Client: How does a small helical binder grip a surface where alanines and other nonpolar side chains lie among arginines, serines and glutamine? It has to cover the greasy parts without stranding polar groups away from water.

My target is the bacteriocin immunity protein of Lacticaseibacillus camelliae: MMSKDKAPNLLQQVDQLLADDATPAKEVAILQSAKADLTKHVYEPRVAADLQRQLSPLAARGQLSSAGVHFLSWLAASYHGWGQRGMGMTEL

The starting minibinder has 65 residues: SVSPTERIKLLKLLQKSFRDMIDYIENNGGDDDDDNRRLADDFRDTLREIDKGLEKNEKIIKKEQ

A model of the two together, with the target as the first chain:
Amino acid sequence: MMSKDKAPNLLQQVDQLLADDATPAKEVAILQSAKADLTKHVYEPRVAADLQRQLSPLAARGQLSSAGVHFLSWLAASYHGWGQRGMGMTEL
Amino acid sequence: SVSPTERIKLLKLLQKSFRDMIDYIENNGGDDDDDNRRLADDFRDTLREIDKGLEKNEKIIKKEQ
Repeated sequence: MMSKDKAPNLLQQVDQLLADDATPAKEVAILQSAKADLTKHVYEPRVAADLQRQLSPLAARGQLSSAGVHFLSWLAASYHGWGQRGMGMTEL
Repeated sequence: SVSPTERIKLLKLLQKSFRDMIDYIENNGGDDDDDNRRLADDFRDTLREIDKGLEKNEKIIKKEQ
């Protein structure tokens, strides 16, 4: 199985963090809102942008958990394309 | 635990991500759309937080030397 593409599975990533009892309450609240949006089929790059907007201040202040840091790093790397190409990750 | 070096790496990724999102909004939505202007302004506020975080962590690395 080839895994070279960084195809996002945002709901799966959000669910993994929500299942982790160590995830801090501030991060849980943000993640629960994102899960609700994803369940209602809100456009995934929009949910990803909202997650970045809400988590980045925590990261900037050193208040983001280690798992949150890794998630946010993955998110920023996976959803960078929508601003450069206008279509997110749909282009090759 | 997360080191200042790891935080700087993350914050630089976020800086690029927000710059790209702002560029997209301004090139595809126009400045005369109030919703797009508000979104871009929110992203610029977040960029200011990211820049402050970068400065803070860079100072920590210098003090550790």

Consultant: The structures and binding effects here are all model predictions, and experiments might disagree. Every substitution is in the binder, and each mutant is compared with the parent, meaning the best design so far.

Client: Leu11, in the binder's first helix, rests against target Ala59 and Ala60. How does Leu11 to Phe alter the interaction?

Consultant: The predicted interaction is enhanced, and this mutant becomes the parent. Phe11 meets the same alanines, perhaps covering them more fully, though contacts also shift elsewhere.

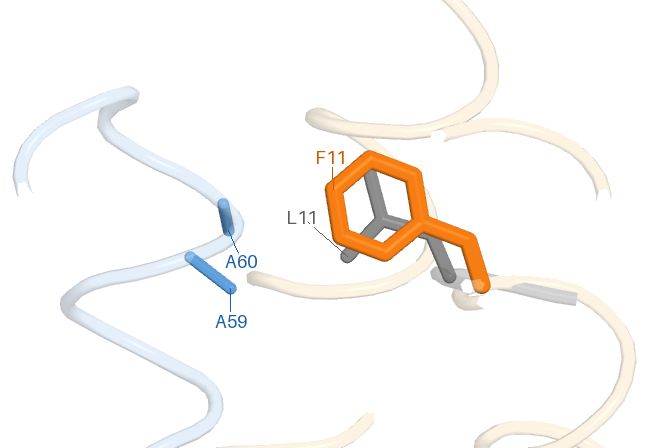
Leu11 to Phe beside target Ala59 and Ala60, with the old side chain gray, the new one orange and target residues blue. The close-ups each come from a single predicted structure, whose polar contacts are dashed; the text counts only contacts that most of the models share.

Client: Do Phe18 to Trp, Tyr24 to Ile and Leu39 to Val together make a weaker binder? Phe18 touches target Gln52 and Arg53, while Tyr24 meets target Trp82, which Leu39 grazes from the second helix.

Consultant: Yes, a far weaker one is predicted. Trp18 trades target Gln52 for a hydrogen bond to Ser56, Ile24 moves to target Gln84, and Val39 makes no lasting contact. Uncovering target Trp82 may contribute, but the three effects cannot be separated.

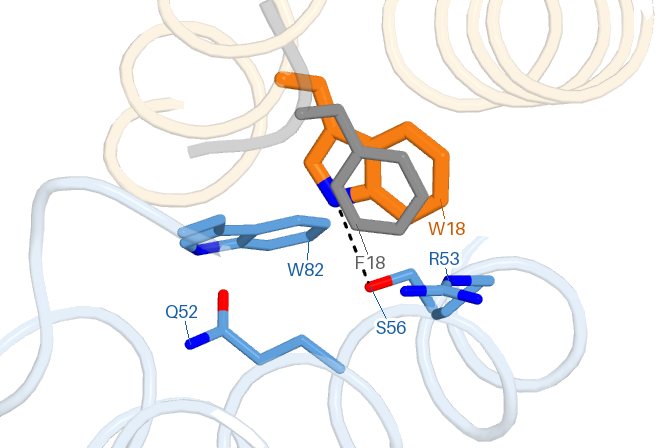
Phe18 to Trp among target Gln52, Arg53, Ser56 and Trp82.

Client: Ser17, in the first helix, hydrogen-bonds to target Gln52 and touches His80. Is Ser17 to Ile a gain, a loss or neutral?

Consultant: Neutral, as modelled, so it is not kept. Ile17 lies against target Gln52, Ala76 and His80. The added nonpolar contact may just repay the lost hydrogen bond.

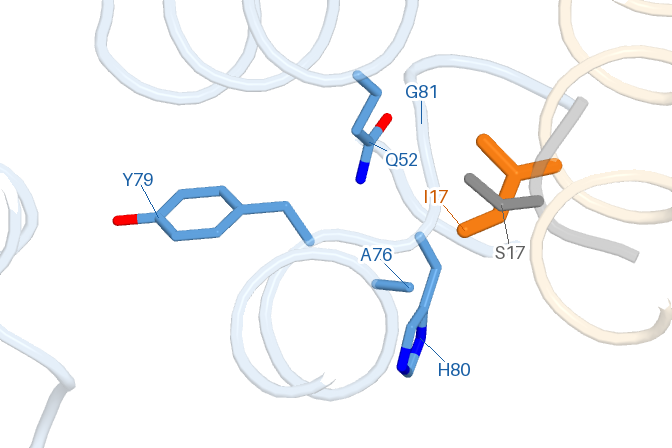
Ser17 to Ile near target Gln52, Ala76 and His80.

Client: Phe43, in the second helix, contacts target Ala49 and Arg53. How would you categorise Phe43 to Tyr?

Consultant: Affinity-neutral in the prediction, and the parent stands. Tyr43 keeps target Arg53 but leaves Ala49, and its hydroxyl seems to find no partner on the target.

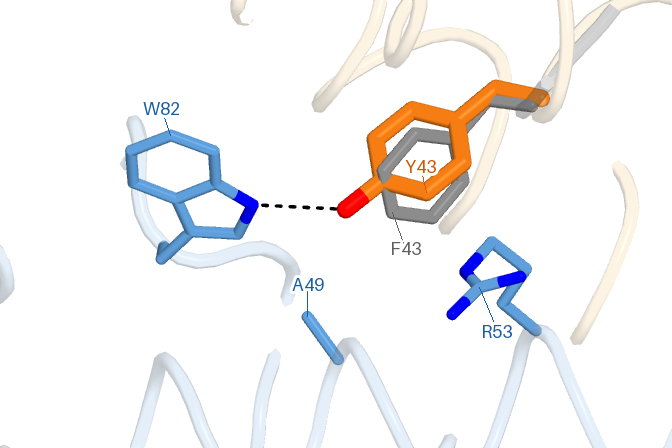
Phe43 to Tyr with target Ala49, Arg53 and Trp82.

Client: What's the verdict on Leu13 to Tyr, Glu49 to Asp and Lys56 to Val? Glu49 touches target Pro57 and forms a salt bridge with Arg61. Leu13 only brushes target Ser73 and Ala76, as Lys56 does Ala60 and Arg61.

Consultant: Unfavourable, with much weaker predicted binding. The shorter Asp49 keeps the salt bridge but loses target Pro57, Tyr13 skims target Ala76, and Val56 disengages. Binder Met21 and Phe43 also leave target Ala49, so the cost may be spread over several sites.

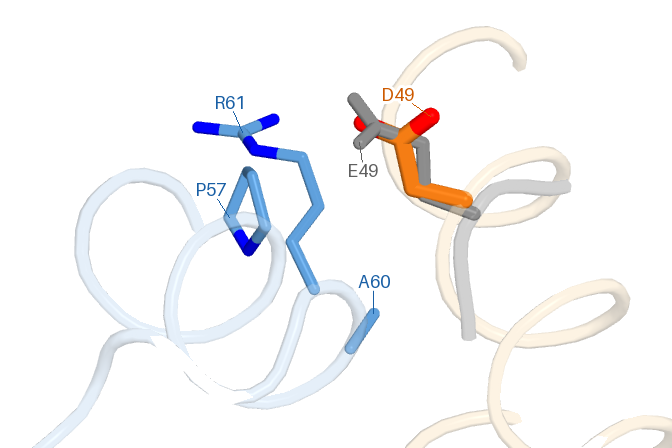
Glu49 to Asp beside target Pro57, Ala60 and Arg61.

Client: How does Leu13 to Pro alone affect the interaction, given that leucine's light touch on target Ser73 and Ala76?

Consultant: The computed interaction is greatly diminished. Pro13 has no stable target contact, but the likelier problem is the backbone: proline lacks the amide hydrogen needed within a helix and probably distorts this one.

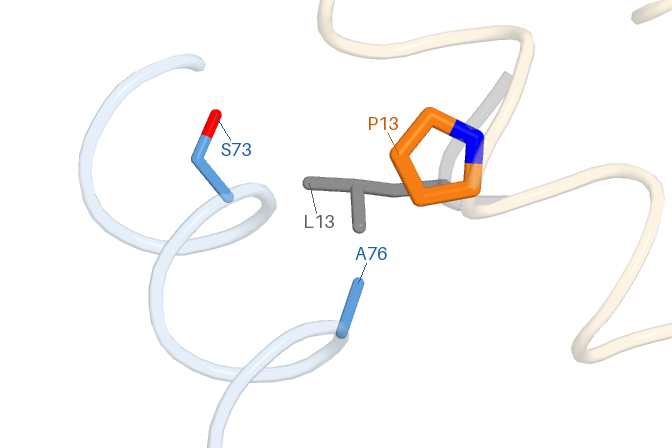
Leu13 to Pro opposite target Ser73 and Ala76.

Client: Is binding weaker with Arg7 to Tyr, Ser17 to Ile and Phe43 to Tyr together? Arg7, early in the first helix, grazes target Ala59, Gly62 and Val69. Ser17 meets target Gln52 and His80, and Phe43 meets target Ala49 and Arg53.

Consultant: Not weaker; it is predicted to be stronger, and all three enter the parent. Tyr7 settles on target Val69, Ile17 covers target Gln52, Ala76 and His80, and Tyr43 touches target Arg53 and Trp82, hydrogen-bonding to the latter. Two of these were neutral singly, so either Tyr7 or cooperation among them could explain the gain.

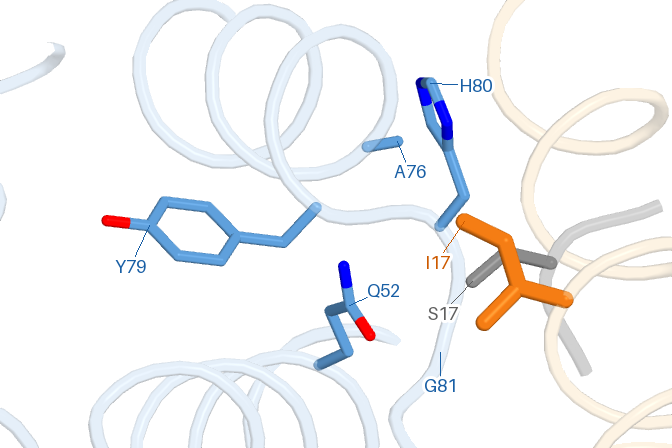
Ser17 to Ile amid target Gln52, Ala76, Tyr79, His80 and Gly81.

Client: Phe11 sits on target Ala59 and Ala60. Label the reversal, Phe11 to Leu, as gain, loss or neutral.

Consultant: Neutral by prediction, and Phe11 stays. Leu11 holds only target Ala60, so the ring's earlier advantage apparently depends on the surrounding residues.

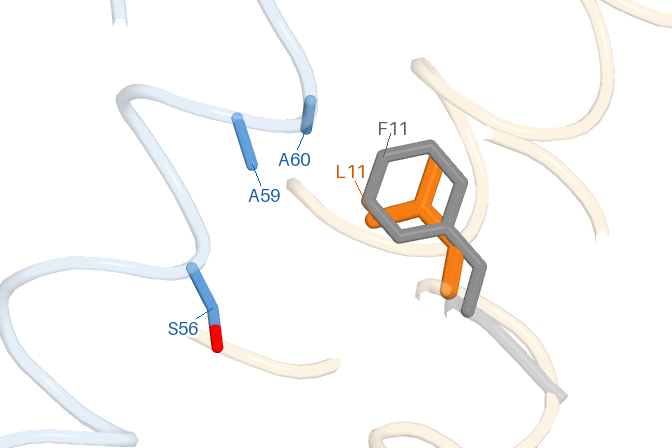
Phe11 to Leu near target Ser56, Ala59 and Ala60.

Client: Categorise Ile8 to Val, Leu13 to Glu and Ile17 to Thr, all in the first helix. Ile8 has no regular target partner, Leu13 now rests on target Ala76, and Ile17 spans target Gln52, Ala76 and His80.

Consultant: Affinity-neutral, as computed, and none is adopted. Val8 stays clear, Glu13 skims target Ala76 and Ala77, and Thr17 retains only target His80. The contacts do not explain why the lost packing costs so little.

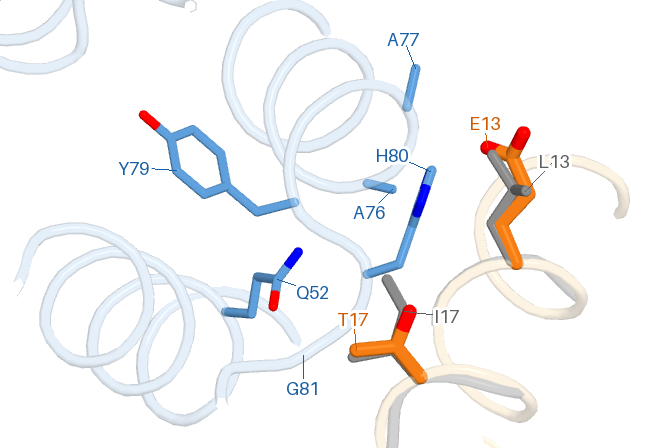
Ile17 to Thr and Leu13 to Glu with target Gln52, Ala76, Ala77 and His80.

Client: Your verdict on Leu39 to Tyr, Asp42 to Asn and Tyr43 to Glu, in the second helix? Leu39 touches target Trp82, Asp42 just reaches target Arg53, and Tyr43 engages both.

Consultant: Unfavourable, with weaker binding expected. Glu43 forms a salt bridge with target Arg53, while Tyr39 and Asn42 make no persistent contact. A charge pair seemingly cannot replace the packing and hydrogen bond at target Trp82.

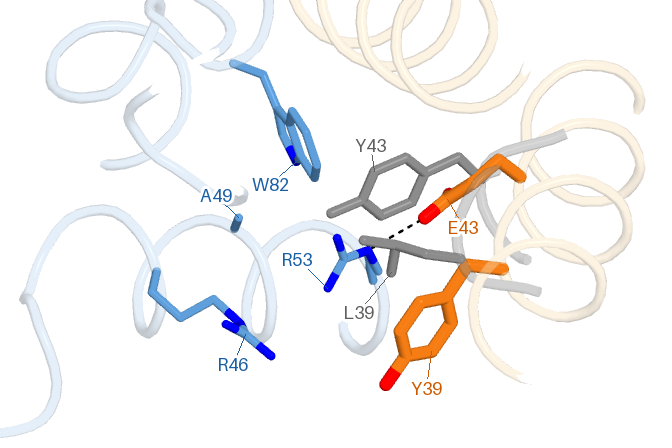
Tyr43 to Glu and Leu39 to Tyr among target Arg46, Ala49, Arg53 and Trp82.

Client: How do Val2 to Trp, Thr46 to Ile and Ile50 to His alter the interaction? Val2, in the opening loop, touches target Ser66 and Val69. From the second helix, Thr46 meets target Arg53 and Pro57, and Ile50 meets target Ser56.

Consultant: The modelled interaction is diminished. Trp2 hydrogen-bonds to target His70 and His50 to the backbone of target Ser56, while Ile46 keeps the same partners. However, binder Ile17, Met21 and Leu39 lose target Gln52, Ala49 and Trp82 respectively, suggesting that the bulkier residues shift the binder's seating.

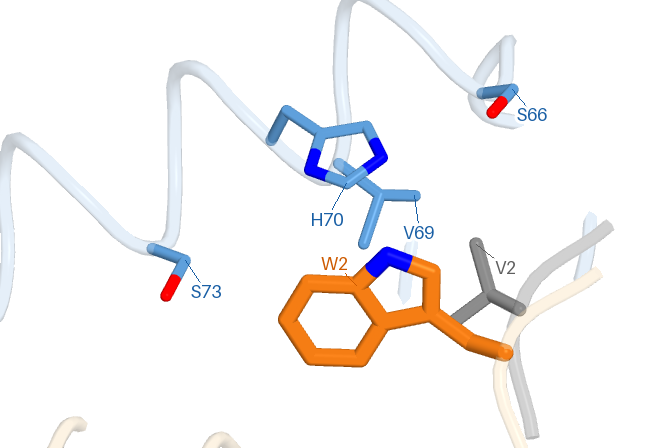
Val2 to Trp beside target Ser66, Val69, His70 and Ser73.

Client: I wonder whether Val2 to Thr, Phe18 to Val and Asp20 to Glu make a weaker binder. Val2 lies on target Ser66 and Val69, Phe18 lies on target Gln52 and Arg53, and Asp20 brushes target Gln84.

Consultant: Yes, far weaker in the prediction. Thr2 keeps target Val69, Glu20 grazes target Gly81 and Gln84, and Val18 loses its hold altogether. Binder Met21 also leaves target Ala49 and Gly81. Removing the ring plausibly opens a central gap, though that substitution is not isolated.

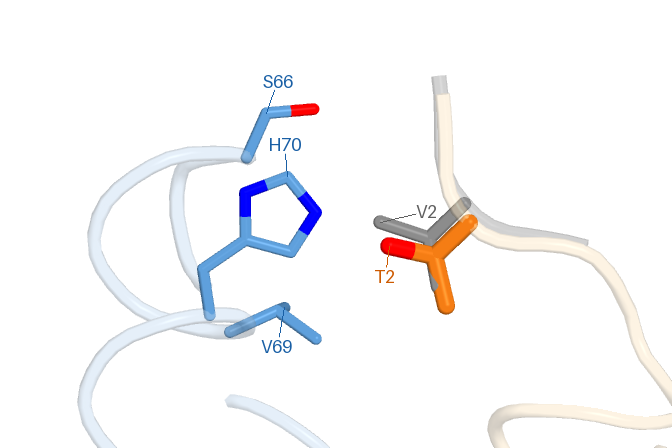
Val2 to Thr near target Ser66, Val69 and His70.

Client: Gain, loss or neutral for Leu10 to Met, Leu14 to Pro and Ile50 to Gln? Leu10 contacts target Leu72 and Ser73, Leu14 contacts target Gln52, Leu72 and Ala76, and Ile50 contacts target Ser56.

Consultant: A large predicted loss. No reliable bound arrangement emerges, so new contacts cannot be described. Proline in the middle of the first helix is a natural suspect, although the other substitutions may contribute.

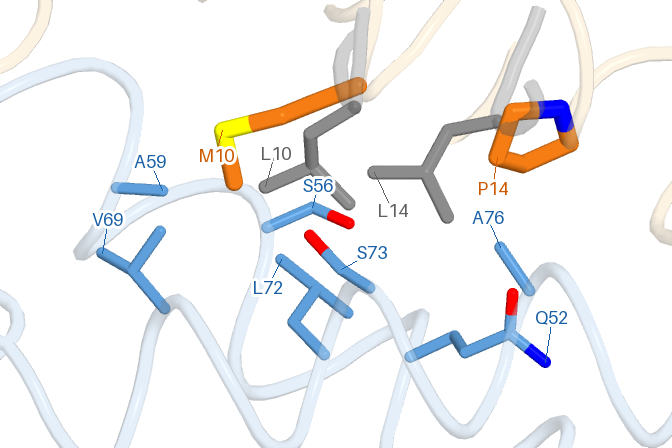
Leu10 to Met and Leu14 to Pro with target Gln52, Leu72, Ser73 and Ala76.

Client: Which category fits Ile17 to Ser, Phe18 to His and Tyr43 to Leu? Ile17 covers target Gln52, Ala76 and His80, Phe18 covers target Gln52 and Arg53, and Tyr43 bridges target Arg53 and Trp82.

Consultant: Affinity-reducing, as modelled. Ser17 hydrogen-bonds to target Gln52, His18 touches only that glutamine, and Leu43 keeps only target Arg53. Each covers less of the target, which probably adds up.

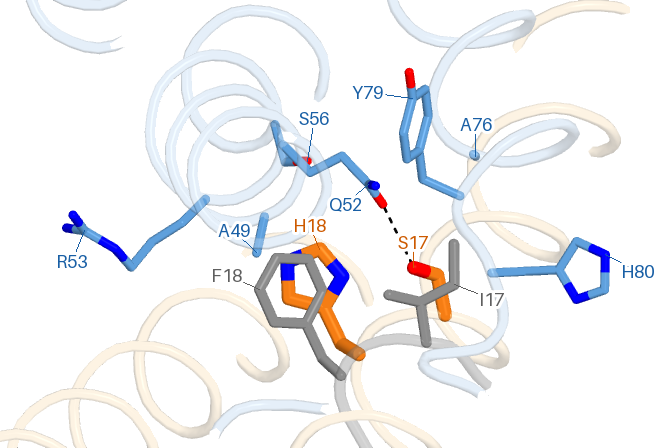
Ile17 to Ser and Phe18 to His among target Gln52, Arg53, Ala76 and His80.

Client: Met21, in the first helix, reaches target Ala49, Gly81 and Trp82. What's the verdict on Met21 to Leu?

Consultant: Neutral. Predicted binding is about the same, and Met21 stays. Leu21 misses target Ala49 but keeps Gly81 and Trp82, which appears to be enough.

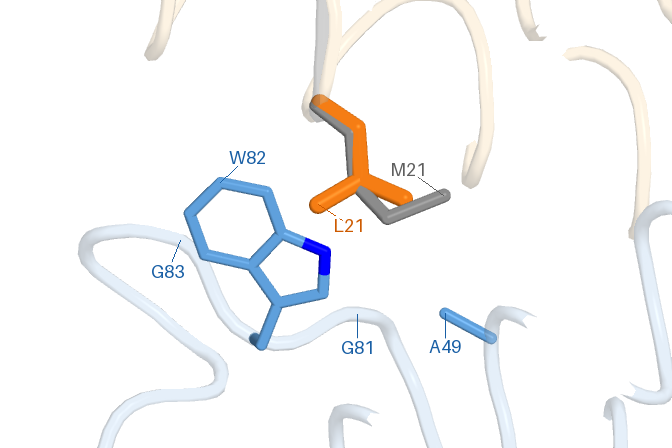
Met21 to Leu beside target Ala49, Gly81 and Trp82.

Client: How do Lys12 to Arg, Leu13 to Ala and Lys59 to Gln change the interaction? Neither lysine consistently meets the target, while Leu13 touches target Ala76.

Consultant: They leave the computed interaction essentially unaltered, and the parent stands. Arg12 and Gln59 remain unengaged, and Ala13 scarcely reaches target Ala76. That fits a rim position where a helix-friendly residue need not be large.

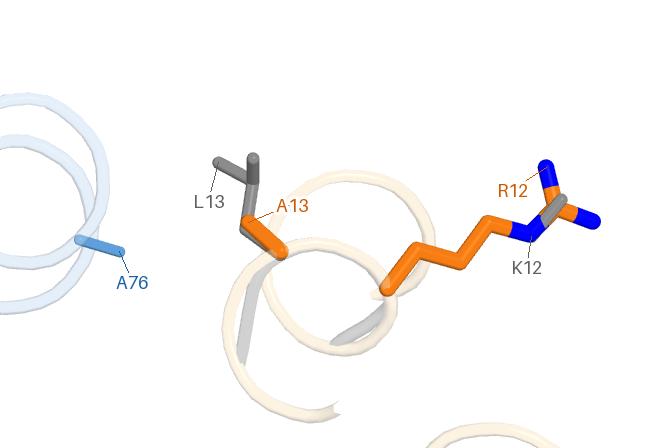
Leu13 to Ala and Lys12 to Arg with target Ala76.

Client: Lys56, in the second helix, hydrogen-bonds to the backbone of target Ala60. Does Lys56 to Trp weaken binding?

Consultant: Not weaker, just about equivalent in the prediction, so Lys56 stays. Trp56 finds no lasting partner, suggesting that the hydrogen bond contributes little, as is common where water competes.

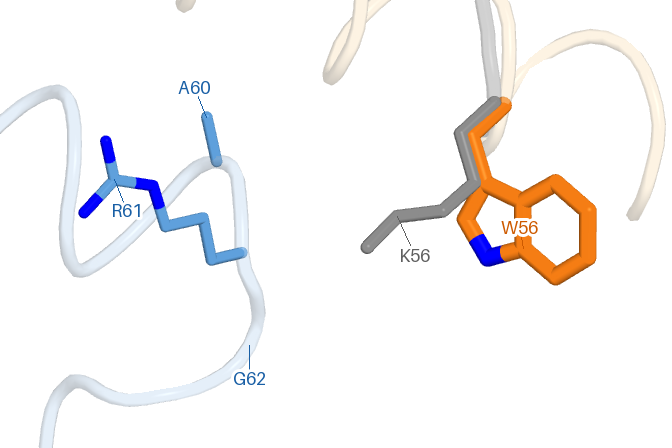
Lys56 to Trp near target Ala60, Arg61 and Gly62.

Client: Which design comes out best overall?

Consultant: The one carrying Arg7 to Tyr, Leu11 to Phe, Ser17 to Ile and Phe43 to Tyr. It is predicted to bind far better than the start, with a confidently modelled interface.

Its sequence is: SVSPTEYIKLFKLLQKIFRDMIDYIENNGGDDDDDNRRLADDYRDTLREIDKGLEKNEKIIKKEQ

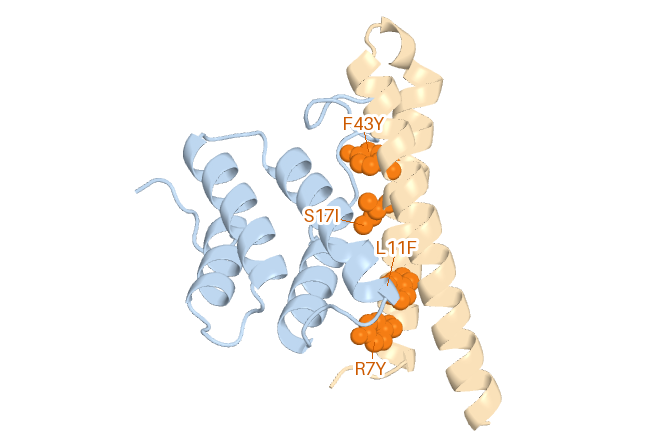
The whole final complex, with the target pale blue, the binder pale orange and side chains that differ from the start as orange spheres.

Client: So what does this target want from a binder?

Consultant: The predictions favor a continuous, largely nonpolar face on the first helix. Binder Tyr7, Leu10 and Leu14 cover target Val69, Leu72 and Ala76, while Phe11 covers target Ala59 and Ala60, with leucine about as good in the final setting. Binder Ile17 and Phe18 flank target Gln52, and methionine or leucine at binder position 21 meets target Trp82. Phe18 looks worth keeping, since every mutant replacing it fares worse, though always alongside other substitutions.

On the second helix, they favor Leu39 and Tyr43 against target Trp82, with the tyrosine also lying on target Arg53, and Glu49 reaching both target Pro57 and Arg61. Binder positions 8, 12, 13, 56 and 59 allow some variation. The predictions argue against proline within the first helix, and against giving up established packing for a new hydrogen bond or salt bridge.